# A minibinder against a Knr4/Smi1-like protein

The target is a Knr4/Smi1-like domain-containing protein from Bacteroidota.

Target sequence: MPWAFIYLRSVAIKELVNAIGQKHRYPGIIIHPPATQKEIADFEERIGFELPAEFREFYFICNGFECTEDIFTIFSLATIQDYAKNYGSNWYNFADYMIASETWTLRQKADNRYEIFYEDGKQEVILSASLHEFLAHFLQGDVFDEGGLHHWYMQKLNAL

Starting binder: MSKEELRERYARFLAERAEEEPAYTEEQIRELIALFDAYLKGELTMEELKRKVYEIKEEERERRERERRRR

Structure prediction before any mutation:
């Protein structure tokens, strides 16, 4: 439904997280308590750049979440760092699905820009510069349903 | 969803990805399934399972990068 997606793009990230929590109450979702200011500052110092504004907003709402049925996870800041060892210091996996089978990555760009990308085994496909848009797609269609993250990736891939 | 149902979805997902993506060999898919079975038996937590899977993914990325550099 086009108006539903347009509406989701207009709501705050907090509203998107709340809606995701309600949609996934059964069989379950764990939404972690907000990250503290210190946890965010320590993370930024460790990775060497400031979190994009929408990521910072998200982590002040919750320090990640885990959906049981989808086994979809947005990582806590600690987990992001834990998985970053030995791999790219300017990019970090922040979410996965099916036990690391699908992963989404934040990459820092020049001049305080960032992008979110997905690796399909051969190439990186840039999805967005917006965590808000990422969350809206996950709310709409999870990973593989209509309007979800995989459908979004296929649209981006076909536009190349 | 039951753990058994999740296992079936995971195994099916890995098999389908192997046809499209050279990230994992059939032997590695068997290894990934064995790791999931250890999780089902309570021998691994989900966190421990994911860490082991990420180690396998990182080894494959490094292998592909080495092959790319040979060009």
């Amino acid at each position: 439904m086009p108006w539903a997606f347009i509406y989701l793009r207009s709501v705050a990230i907090k509203e998107l997280v709340n809606a995701i929590g309600q949609k996934h109450r059964y069989p379950g979702i764990i939404i972690h308590p907000p990250a503290t200011q210190k946890e965010i500052a320590d993370f930024e110092e460790r990775i060497g750049f400031e979190l994009p504004a929408e990521f910072r907003e998200f982590y002040f709402i919750c320090n990640g979440f885990e959906c049981t049925e989808d086994i979809f996870t947005i990582f806590s800041l600690a987990t992001i760092q834990d998985y970053a060892k030995n791999y790219g210091s300017n990019w970090y996996n922040f979410a996965d699905y099916m036990i690391a089978s699908e992963t989404w990555t934040l990459r820092q760009k020049a001049d305080n820009r960032y992008e979110i990308f997905y690796e399909d085994g051969k190439q990186e496909v840039i999805l967005s510069a917006s965590l808000h848009e990422f969350l809206a797609h996950f709310l709409q269609g999870d990973v593989f349903d209509e309007g979800g993250l995989h459908h979004w990736y296929m649209q981006k891939l076909n536009a190349l | 969803m039951s753990k058994e149902e999740l296992r079936e979805r995971y195994a099916r997902f890995l098999a389908e990805r192997a046809e499209e993506e050279p990230a994992y060999t059939e032997e590695q898919i068997r290894e990934l399934i064995a790791l999931f079975d250890a999780y089902l038996k309570g021998e691994l937590t989900m966190e421990e399972l994911k860490r082991k899977v990420y180690e396998i993914k990182e080894e494959e990325r490094e292998r592909r990068e080495r092959e790319r550099r040979r060009r």

Every structure and binding outcome here is a computational prediction, with nothing measured in the laboratory.

## Around the target's Met98 and Ile99

We begin with two substitutions in the binder, Tyr10→Phe and Arg51→Lys, and computed binding goes down. In helix 1, Phe10 lies against the target's Met98 and Ile99, just as tyrosine did. In helix 3, Arg51 formed a salt bridge with the target's Asp82, whereas Lys51 rests on its Tyr83 instead. The binder's Lys57 also leaves the target's Ala100. Either substitution could be responsible, and the starting sequence remains the best design so far.

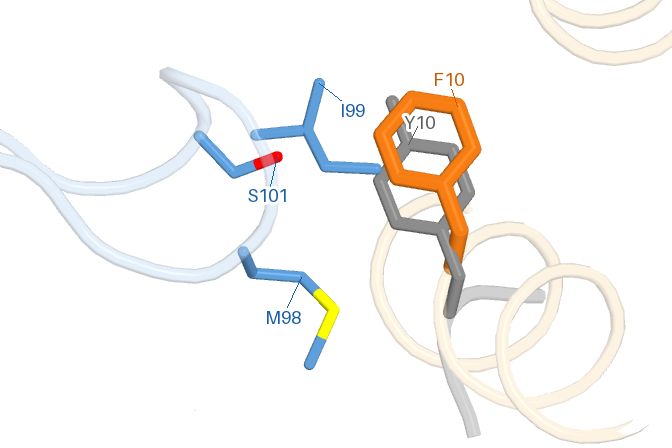
Tyr10→Phe beside the target's Met98, Ile99 and Ser101, with the old side chain in gray, the new one in orange and target residues in blue. Each close-up shows one of several predicted models, with close polar atoms joined by dashes; the text counts only contacts that most of the models share.

Now pair Arg9→Lys with Arg51→Lys. This candidate is predicted to be neutral and is not kept. The binder's Arg9 gives up a hydrogen bond to the backbone of target Glu69, and the lysine settles against target Met98. The Asp82 salt bridge and the Ala100 contact disappear again, so those losses alone seem not to explain the previous decline.

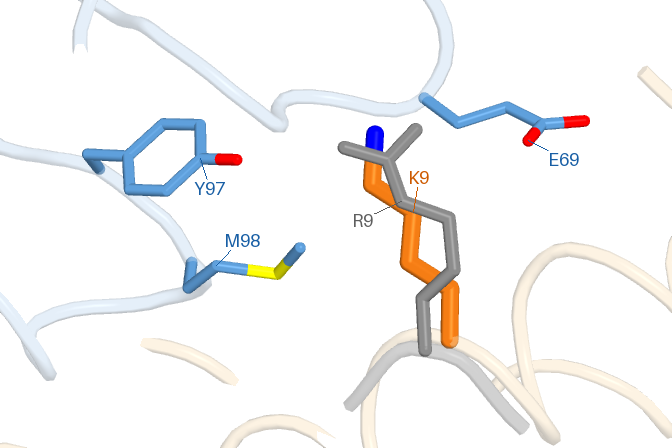
Arg9→Lys near the target's Glu69, Tyr97 and Met98.

Combining Tyr10→Phe with Arg17→Met is predicted to diminish binding sharply. In helix 1, Arg17 made a salt bridge to the target's Glu102 and a hydrogen bond to its Tyr118, and methionine cannot replace that chemistry. But this candidate has no reliable modelled placement, so we cannot see what either new side chain does.

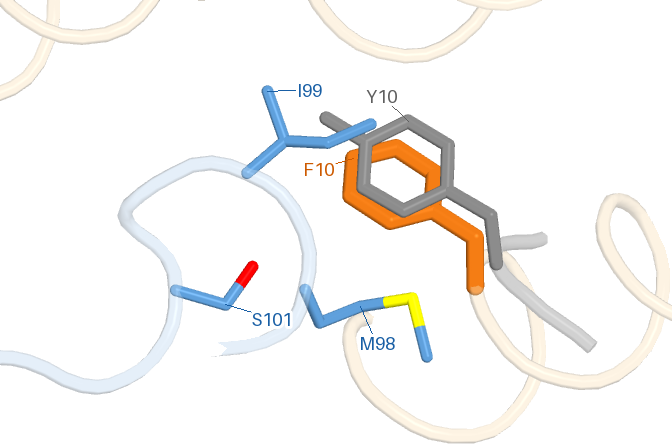
Tyr10→Phe with the target's Met98, Ile99 and Ser101.

With Tyr10→Phe and Arg61→Phe, computed binding falls. The binder's Phe10 holds on to target Ile99 but loses Met98. On helix 3, Arg61 trades its salt bridge with the target's Glu119 for a phenyl ring against that residue and Trp91. A ring offers nothing to a carboxylate's charge, which may be part of the cost.

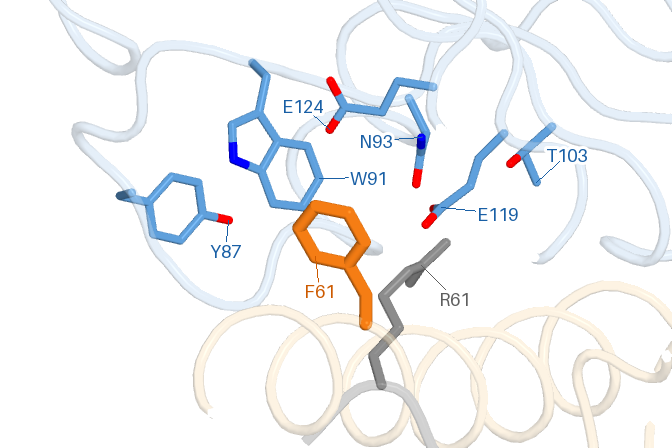
Arg61→Phe among target residues including Trp91, Glu119 and Glu124.

Next come Arg17→Asn and, in helix 2, Phe36→Met. Computed binding is essentially unchanged, and we stay with the starting design. The short Asn17 has no lasting contact with the target, while Met36 only grazes the target's Ile99, where phenylalanine had packed. The binder's Tyr10 slips off Ile99 too. The contacts do not explain why so much loss is tolerated, but they warn us against calling Arg17 indispensable.

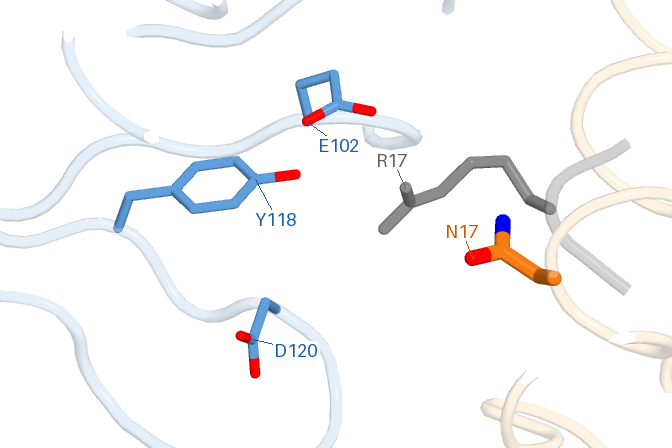
Arg17→Asn near the target's Glu102, Tyr118 and Asp120.

## The faces of helices 1 and 3

Phe13→Leu together with Tyr54→Lys is predicted to be strongly deleterious. The binder's Phe13 sat among the target's Met98, Ser101, Glu102 and Phe144. Its Tyr54 lay against the target's Phe75, Tyr83, Ala100 and Thr103 and hydrogen-bonded to Asp96. No dependable complex emerges for this candidate. Removing two well-surrounded rings plausibly costs much of the fit, though we cannot divide the damage between them.

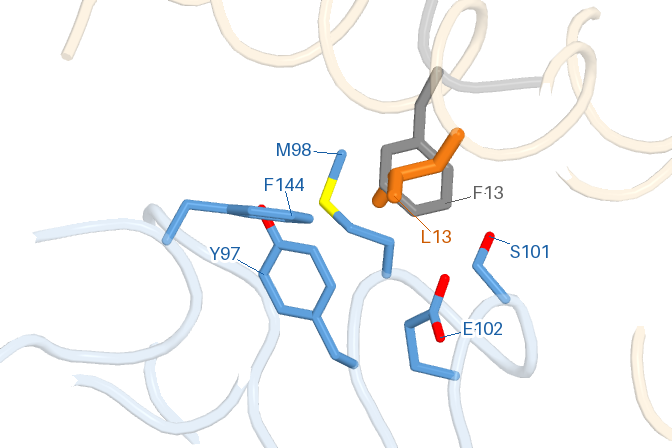
Phe13→Leu amid the target's Tyr97, Met98, Ser101, Glu102 and Phe144.

For Leu6→Phe with Glu58→Lys, computed binding goes down. Leu6, early in helix 1, nestled against the target's Ile71, while the binder's Glu58 had no stable partner. A bulkier ring might crowd the first site, and the charge reversal might matter at the second. With the candidate's position on the target uncertain, both ideas remain guesses.

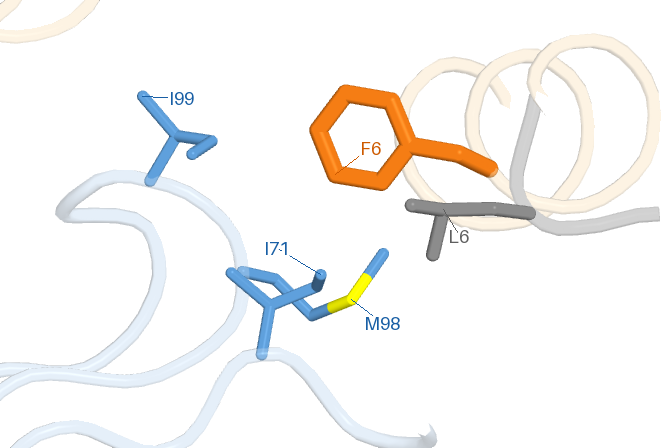
Leu6→Phe beside the target's Ile71, Met98 and Ile99.

What about Leu6→Met with Tyr10→Phe? This pair is predicted to diminish binding. The binder's flexible Met6 retains target Ile71 and reaches Glu69 as well, but its Phe10 now touches Met98 without Ile99. Added contact at the edge may be poor compensation for looser packing on that hydrophobic patch.

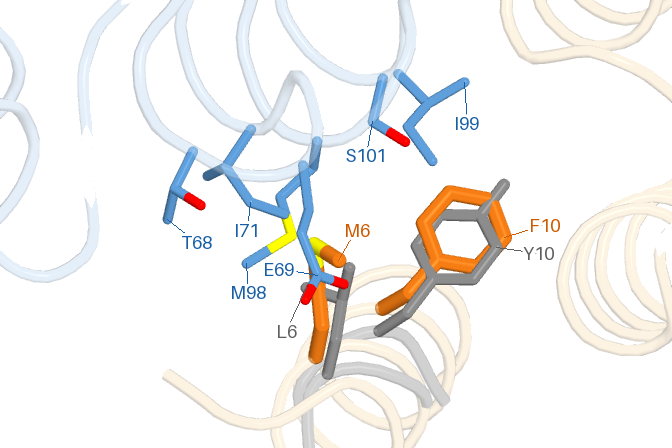
Leu6→Met and Tyr10→Phe with target residues including Glu69, Ile71, Met98 and Ile99.

## Near the target's Asp82 and Tyr83

Glu47→Asp and Arg51→Lys, a turn apart on helix 3, are together predicted to be beneficial. The binder's Glu47 held a negative charge close to the target's Asp82. The shorter Asp47 avoids that approach and just brushes target Tyr83. Meanwhile, Lys51 both forms the salt bridge to Asp82 and leans on Tyr83.

Lys51 did not make that bridge in the earlier candidates, where Glu47 was present. We can infer that shortening the acid eases repulsion and lets the lysine pair up, although neither substitution is tested alone. Both are carried forward in the new best design so far.

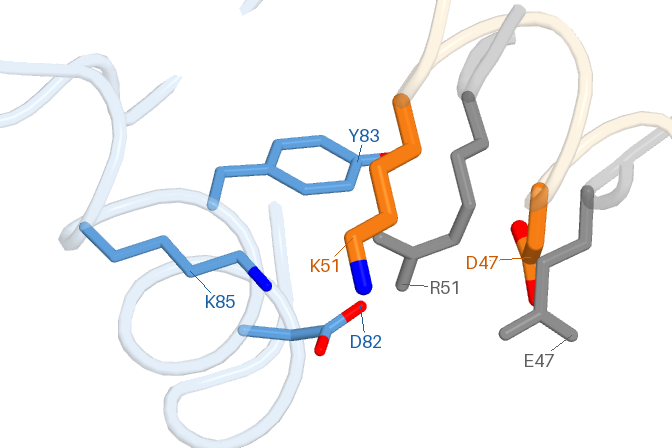
Glu47→Asp and Arg51→Lys facing the target's Asp82, Tyr83 and Lys85.

## The hydrophobic patch and the loop after helix 1

On that background, Phe13→Leu with Phe36→Lys sends computed binding steeply down. The binder's Phe13 had been touching the target's Tyr97, Met98, Ser101, Glu102 and Phe144, and its Phe36 covered Ile99. The modelled arrangement is now too uncertain to interpret. Leucine may underfill the first site, and lysine brings a charge to a greasy one. Both candidates containing Leu13 have fared badly, each with a second disruptive-looking change.

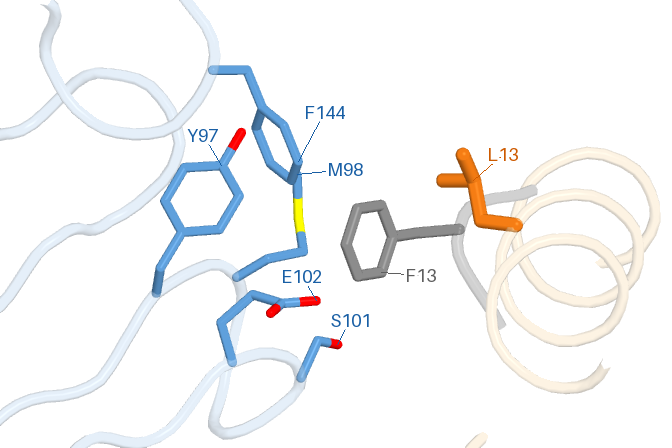
Phe13→Leu, laid onto the earlier design's pose, with the target's Tyr97, Met98, Ser101, Glu102 and Phe144.

The pair Tyr10→Ile and Met46→Leu is predicted to be highly deleterious. Both original binder residues lay on the target's Ile99, with Tyr10 also covering Met98. Again we have no trustworthy structure to inspect. Since both replacements are hydrophobic, the patch may need a particular shape and reach that these branched side chains lack.

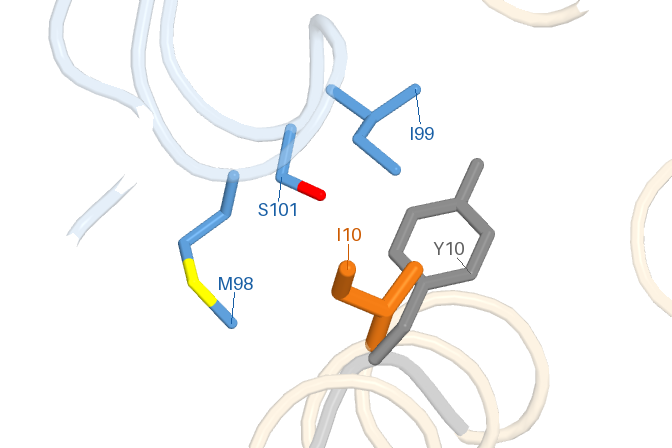
Tyr10→Ile next to the target's Met98, Ile99 and Ser101.

Now take Tyr10→Phe with Glu21→Asp, which is predicted to boost binding greatly. The binder's Phe10 preserves the packing on target Met98 and Ile99. In the loop after helix 1, Glu21 hydrogen-bonded to the target's Tyr153 but sat near the like charge of its Asp120. Asp21 instead fits against Asp120 and hydrogen-bonds to the backbone of target Gly121.

The neighbors respond as well. The binder's Pro22 meets the target's Gly121 and Lys122, and its Arg17 reaches target Phe144, although its Tyr54 loses target Phe75, Ala100 and Thr103. Every earlier candidate with Phe10 lost ground, so a better-seated loop is the likelier source of the gain, but Asp21 is never tested alone. Both substitutions join the best design so far.

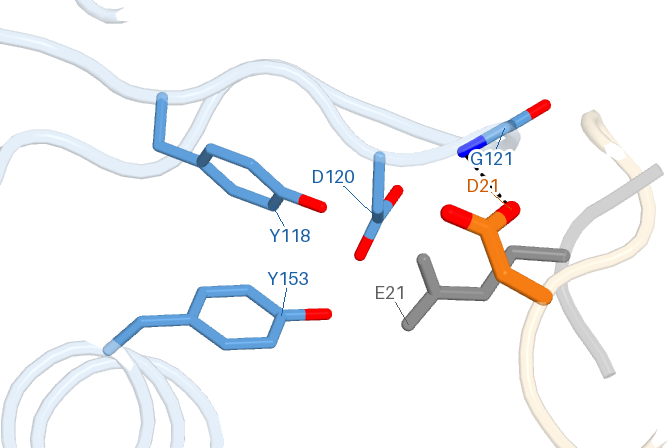
Glu21→Asp near the target's Tyr118, Asp120, Gly121 and Tyr153.

## The far end of helix 3 and the flanks of helix 1

When we add Glu58→Val and Arg61→Phe, computed binding drops sharply. The binder's Val58 touches target Trp91, as glutamate did in the best design so far. Arg61 had been resting on the target's Glu119, and Phe61 spreads across its Trp91, Phe117, Glu119 and Glu124. That looks attractive locally, but the binder's Asp21 comes away from target Asp120 and Gly121, and its Arg17 from target Phe144. Accommodating the ring may shift the binder at the loop's expense.

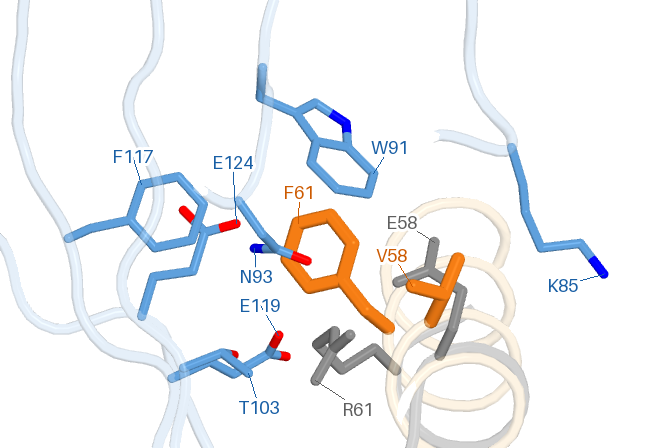
Glu58→Val and Arg61→Phe among target residues including Lys85, Trp91, Phe117, Glu119 and Glu124.

Arg9→Lys with Ala18→Lys, both in helix 1, is predicted to diminish binding severely. Lys9 lies more fully on the target's Met98 than arginine did, and position 18 has no persistent target contact before or after. Yet the binder's Arg17, Asp21 and Pro22 let go of target Phe144, Asp120 and Gly121, respectively, and its Asp47 approaches the like charge of target Asp82. Lys18 may disturb the nearby loop indirectly, though its own contacts offer no explanation.

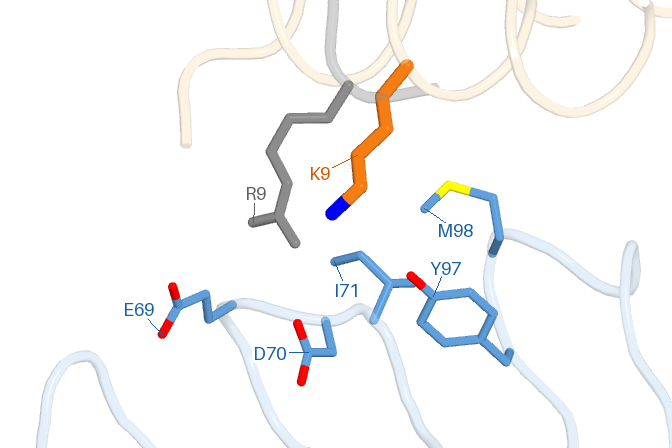
Arg9→Lys with target residues including Glu69, Ile71 and Met98.

The candidate with Glu20→Tyr and Lys57→His shows a large fall in computed binding. At the end of helix 1, Glu20 skimmed the target's His150, and tyrosine merely skims its Lys122. On helix 3, Lys57 reached target Ser101, while the shorter histidine finds no steady partner. The binder's Arg17 gains a hydrogen bond to the Ser101 backbone but leaves target Phe144, and its Asp21 again loses target Asp120 and Gly121. Either substitution could be unsettling the loop.

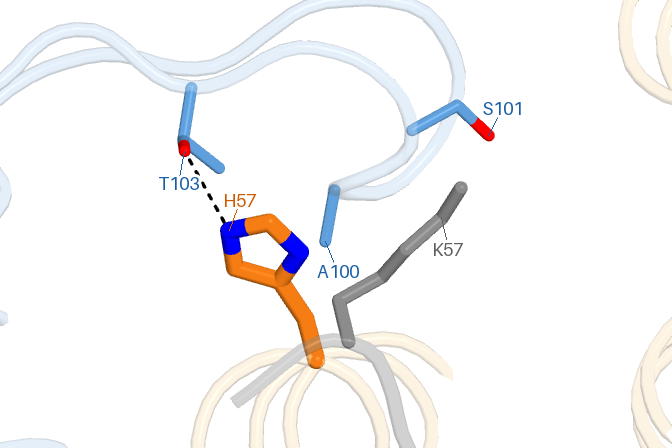
Lys57→His beside the target's Ala100, Ser101 and Thr103.

Next, Arg61→Tyr and Arg68→Lys are predicted to be strongly deleterious. The binder's Tyr61 sits on the target's Trp91 and Glu119 and hydrogen-bonds to its Glu124. Further along the helix, Lys68 fails to keep arginine's salt bridge to Glu119. A new bridge from binder Glu55 to target Lys85 does not rescue the candidate, which loses the same Arg17 and Asp21 contacts. Giving the ring a hydroxyl appears insufficient, at least in this pairing.

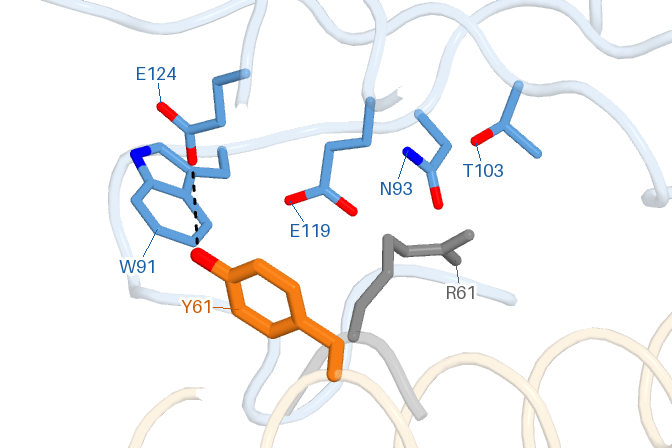
Arg61→Tyr near target residues including Trp91, Glu119 and Glu124.

Computed binding also goes far down with Ile56→Val and Arg61→Phe. The binder's position 56 makes no regular target contact with either side chain. Phe61 this time abandons the target's Glu119 for its Tyr87, and those Arg17 and Asp21 contacts vanish once more. The ring's changing partners suggest that it has no well-defined pocket here.

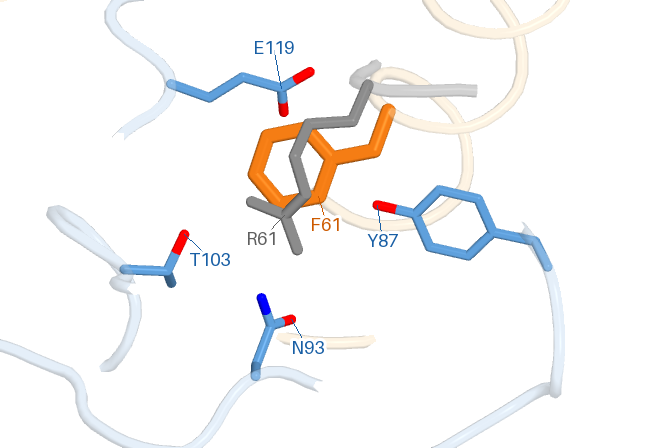
Arg61→Phe with the target's Tyr87, Asn93, Thr103 and Glu119.

Put Arg9→Lys together with Arg61→Phe, and the pair is predicted to diminish binding greatly. The binder's Lys9 settles on target Met98, and its Phe61 moves from target Glu119 to Trp91. Binder Tyr54 recovers contacts with the target's Phe75 and Asp96, but Arg17 and Asp21 lose their hold as before. Every candidate with a ring at position 61 has declined, which points toward that substitution.

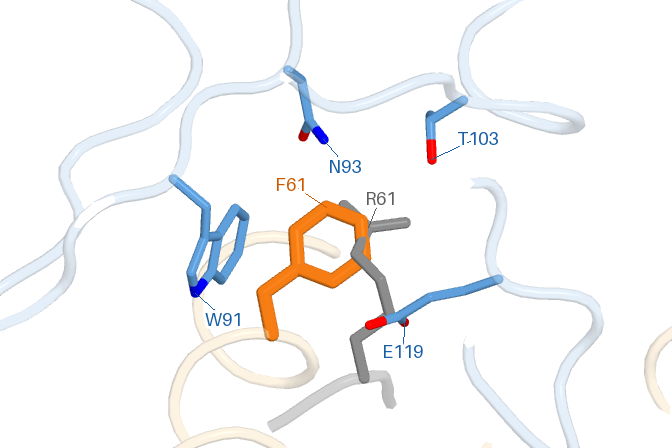
Arg61→Phe beside the target's Trp91, Asn93, Thr103 and Glu119.

With Arg9→Lys and Glu58→Val, computed binding holds about level, and the candidate is not adopted. The binder's Lys9 again rests on target Met98, its Val58 leaves target Trp91 for a glancing touch on Lys85, and its Glu20 gains a hydrogen bond to target His150. The loop contacts survive. Since these two substitutions are tolerated together, their earlier partners, Lys18 and Phe61, become the stronger suspects for those steep declines.

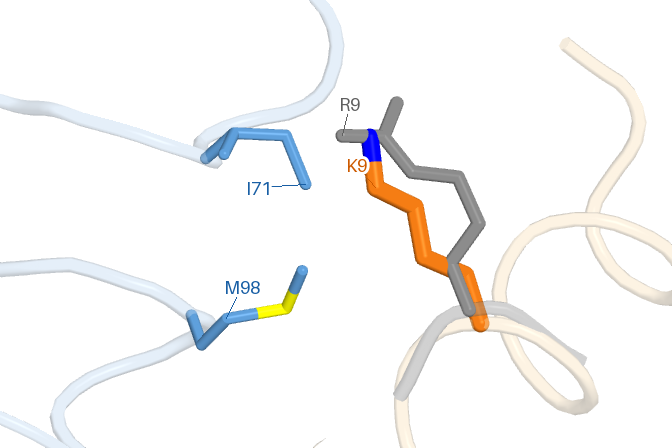
Arg9→Lys near the target's Ile71 and Met98.

## The whole interface

The best design overall carries Tyr10→Phe, Glu21→Asp, Glu47→Asp and Arg51→Lys. It is predicted to bind far better than the starting design, and its interface is modelled with confidence.

Final binder: MSKEELRERFARFLAERAEEDPAYTEEQIRELIALFDAYLKGELTMDELKKKVYEIKEEERERRERERRRR

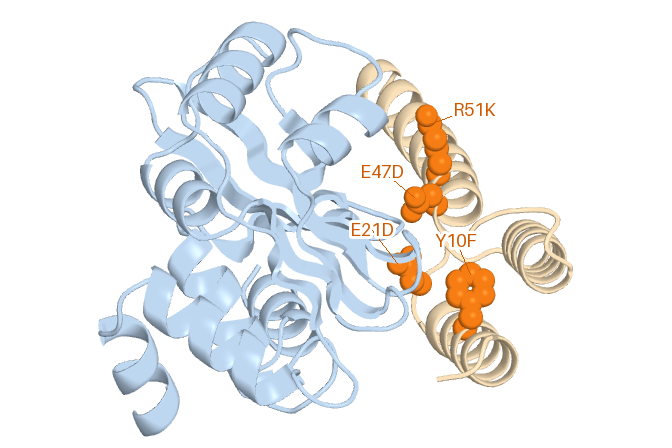
The final complex, with the target in pale blue, the binder in pale orange and side chains that differ from the start as orange spheres.

So what does this target want? The predictions favor a hydrophobic cradle around its Met98 and Ile99, built from the binder's Leu6, Phe10, Phe13, Phe36, Met46, Leu49 and Val53. They favor keeping rings at binder positions 10 and 13, and at 54, where tyrosine now meets the target's Tyr83 and Asn93.

Around that core, positive binder side chains meet target acids: Arg17 with Glu102, Lys50 with Asp96, Lys51 with Asp82, and Arg61, Arg64 and Arg68 around Glu119. At binder positions 21 and 47, the predictions favor the shorter aspartate, apparently because it eases repulsion and, at 21, seats the loop against the target's Gly121. Binder positions 9 and 58 look more forgiving.

The predictions argue against a ring at binder position 61, against replacing the core rings with branched or charged side chains, and against extra local contacts that come at the cost of the loop's grip near the target's Asp120 and Gly121.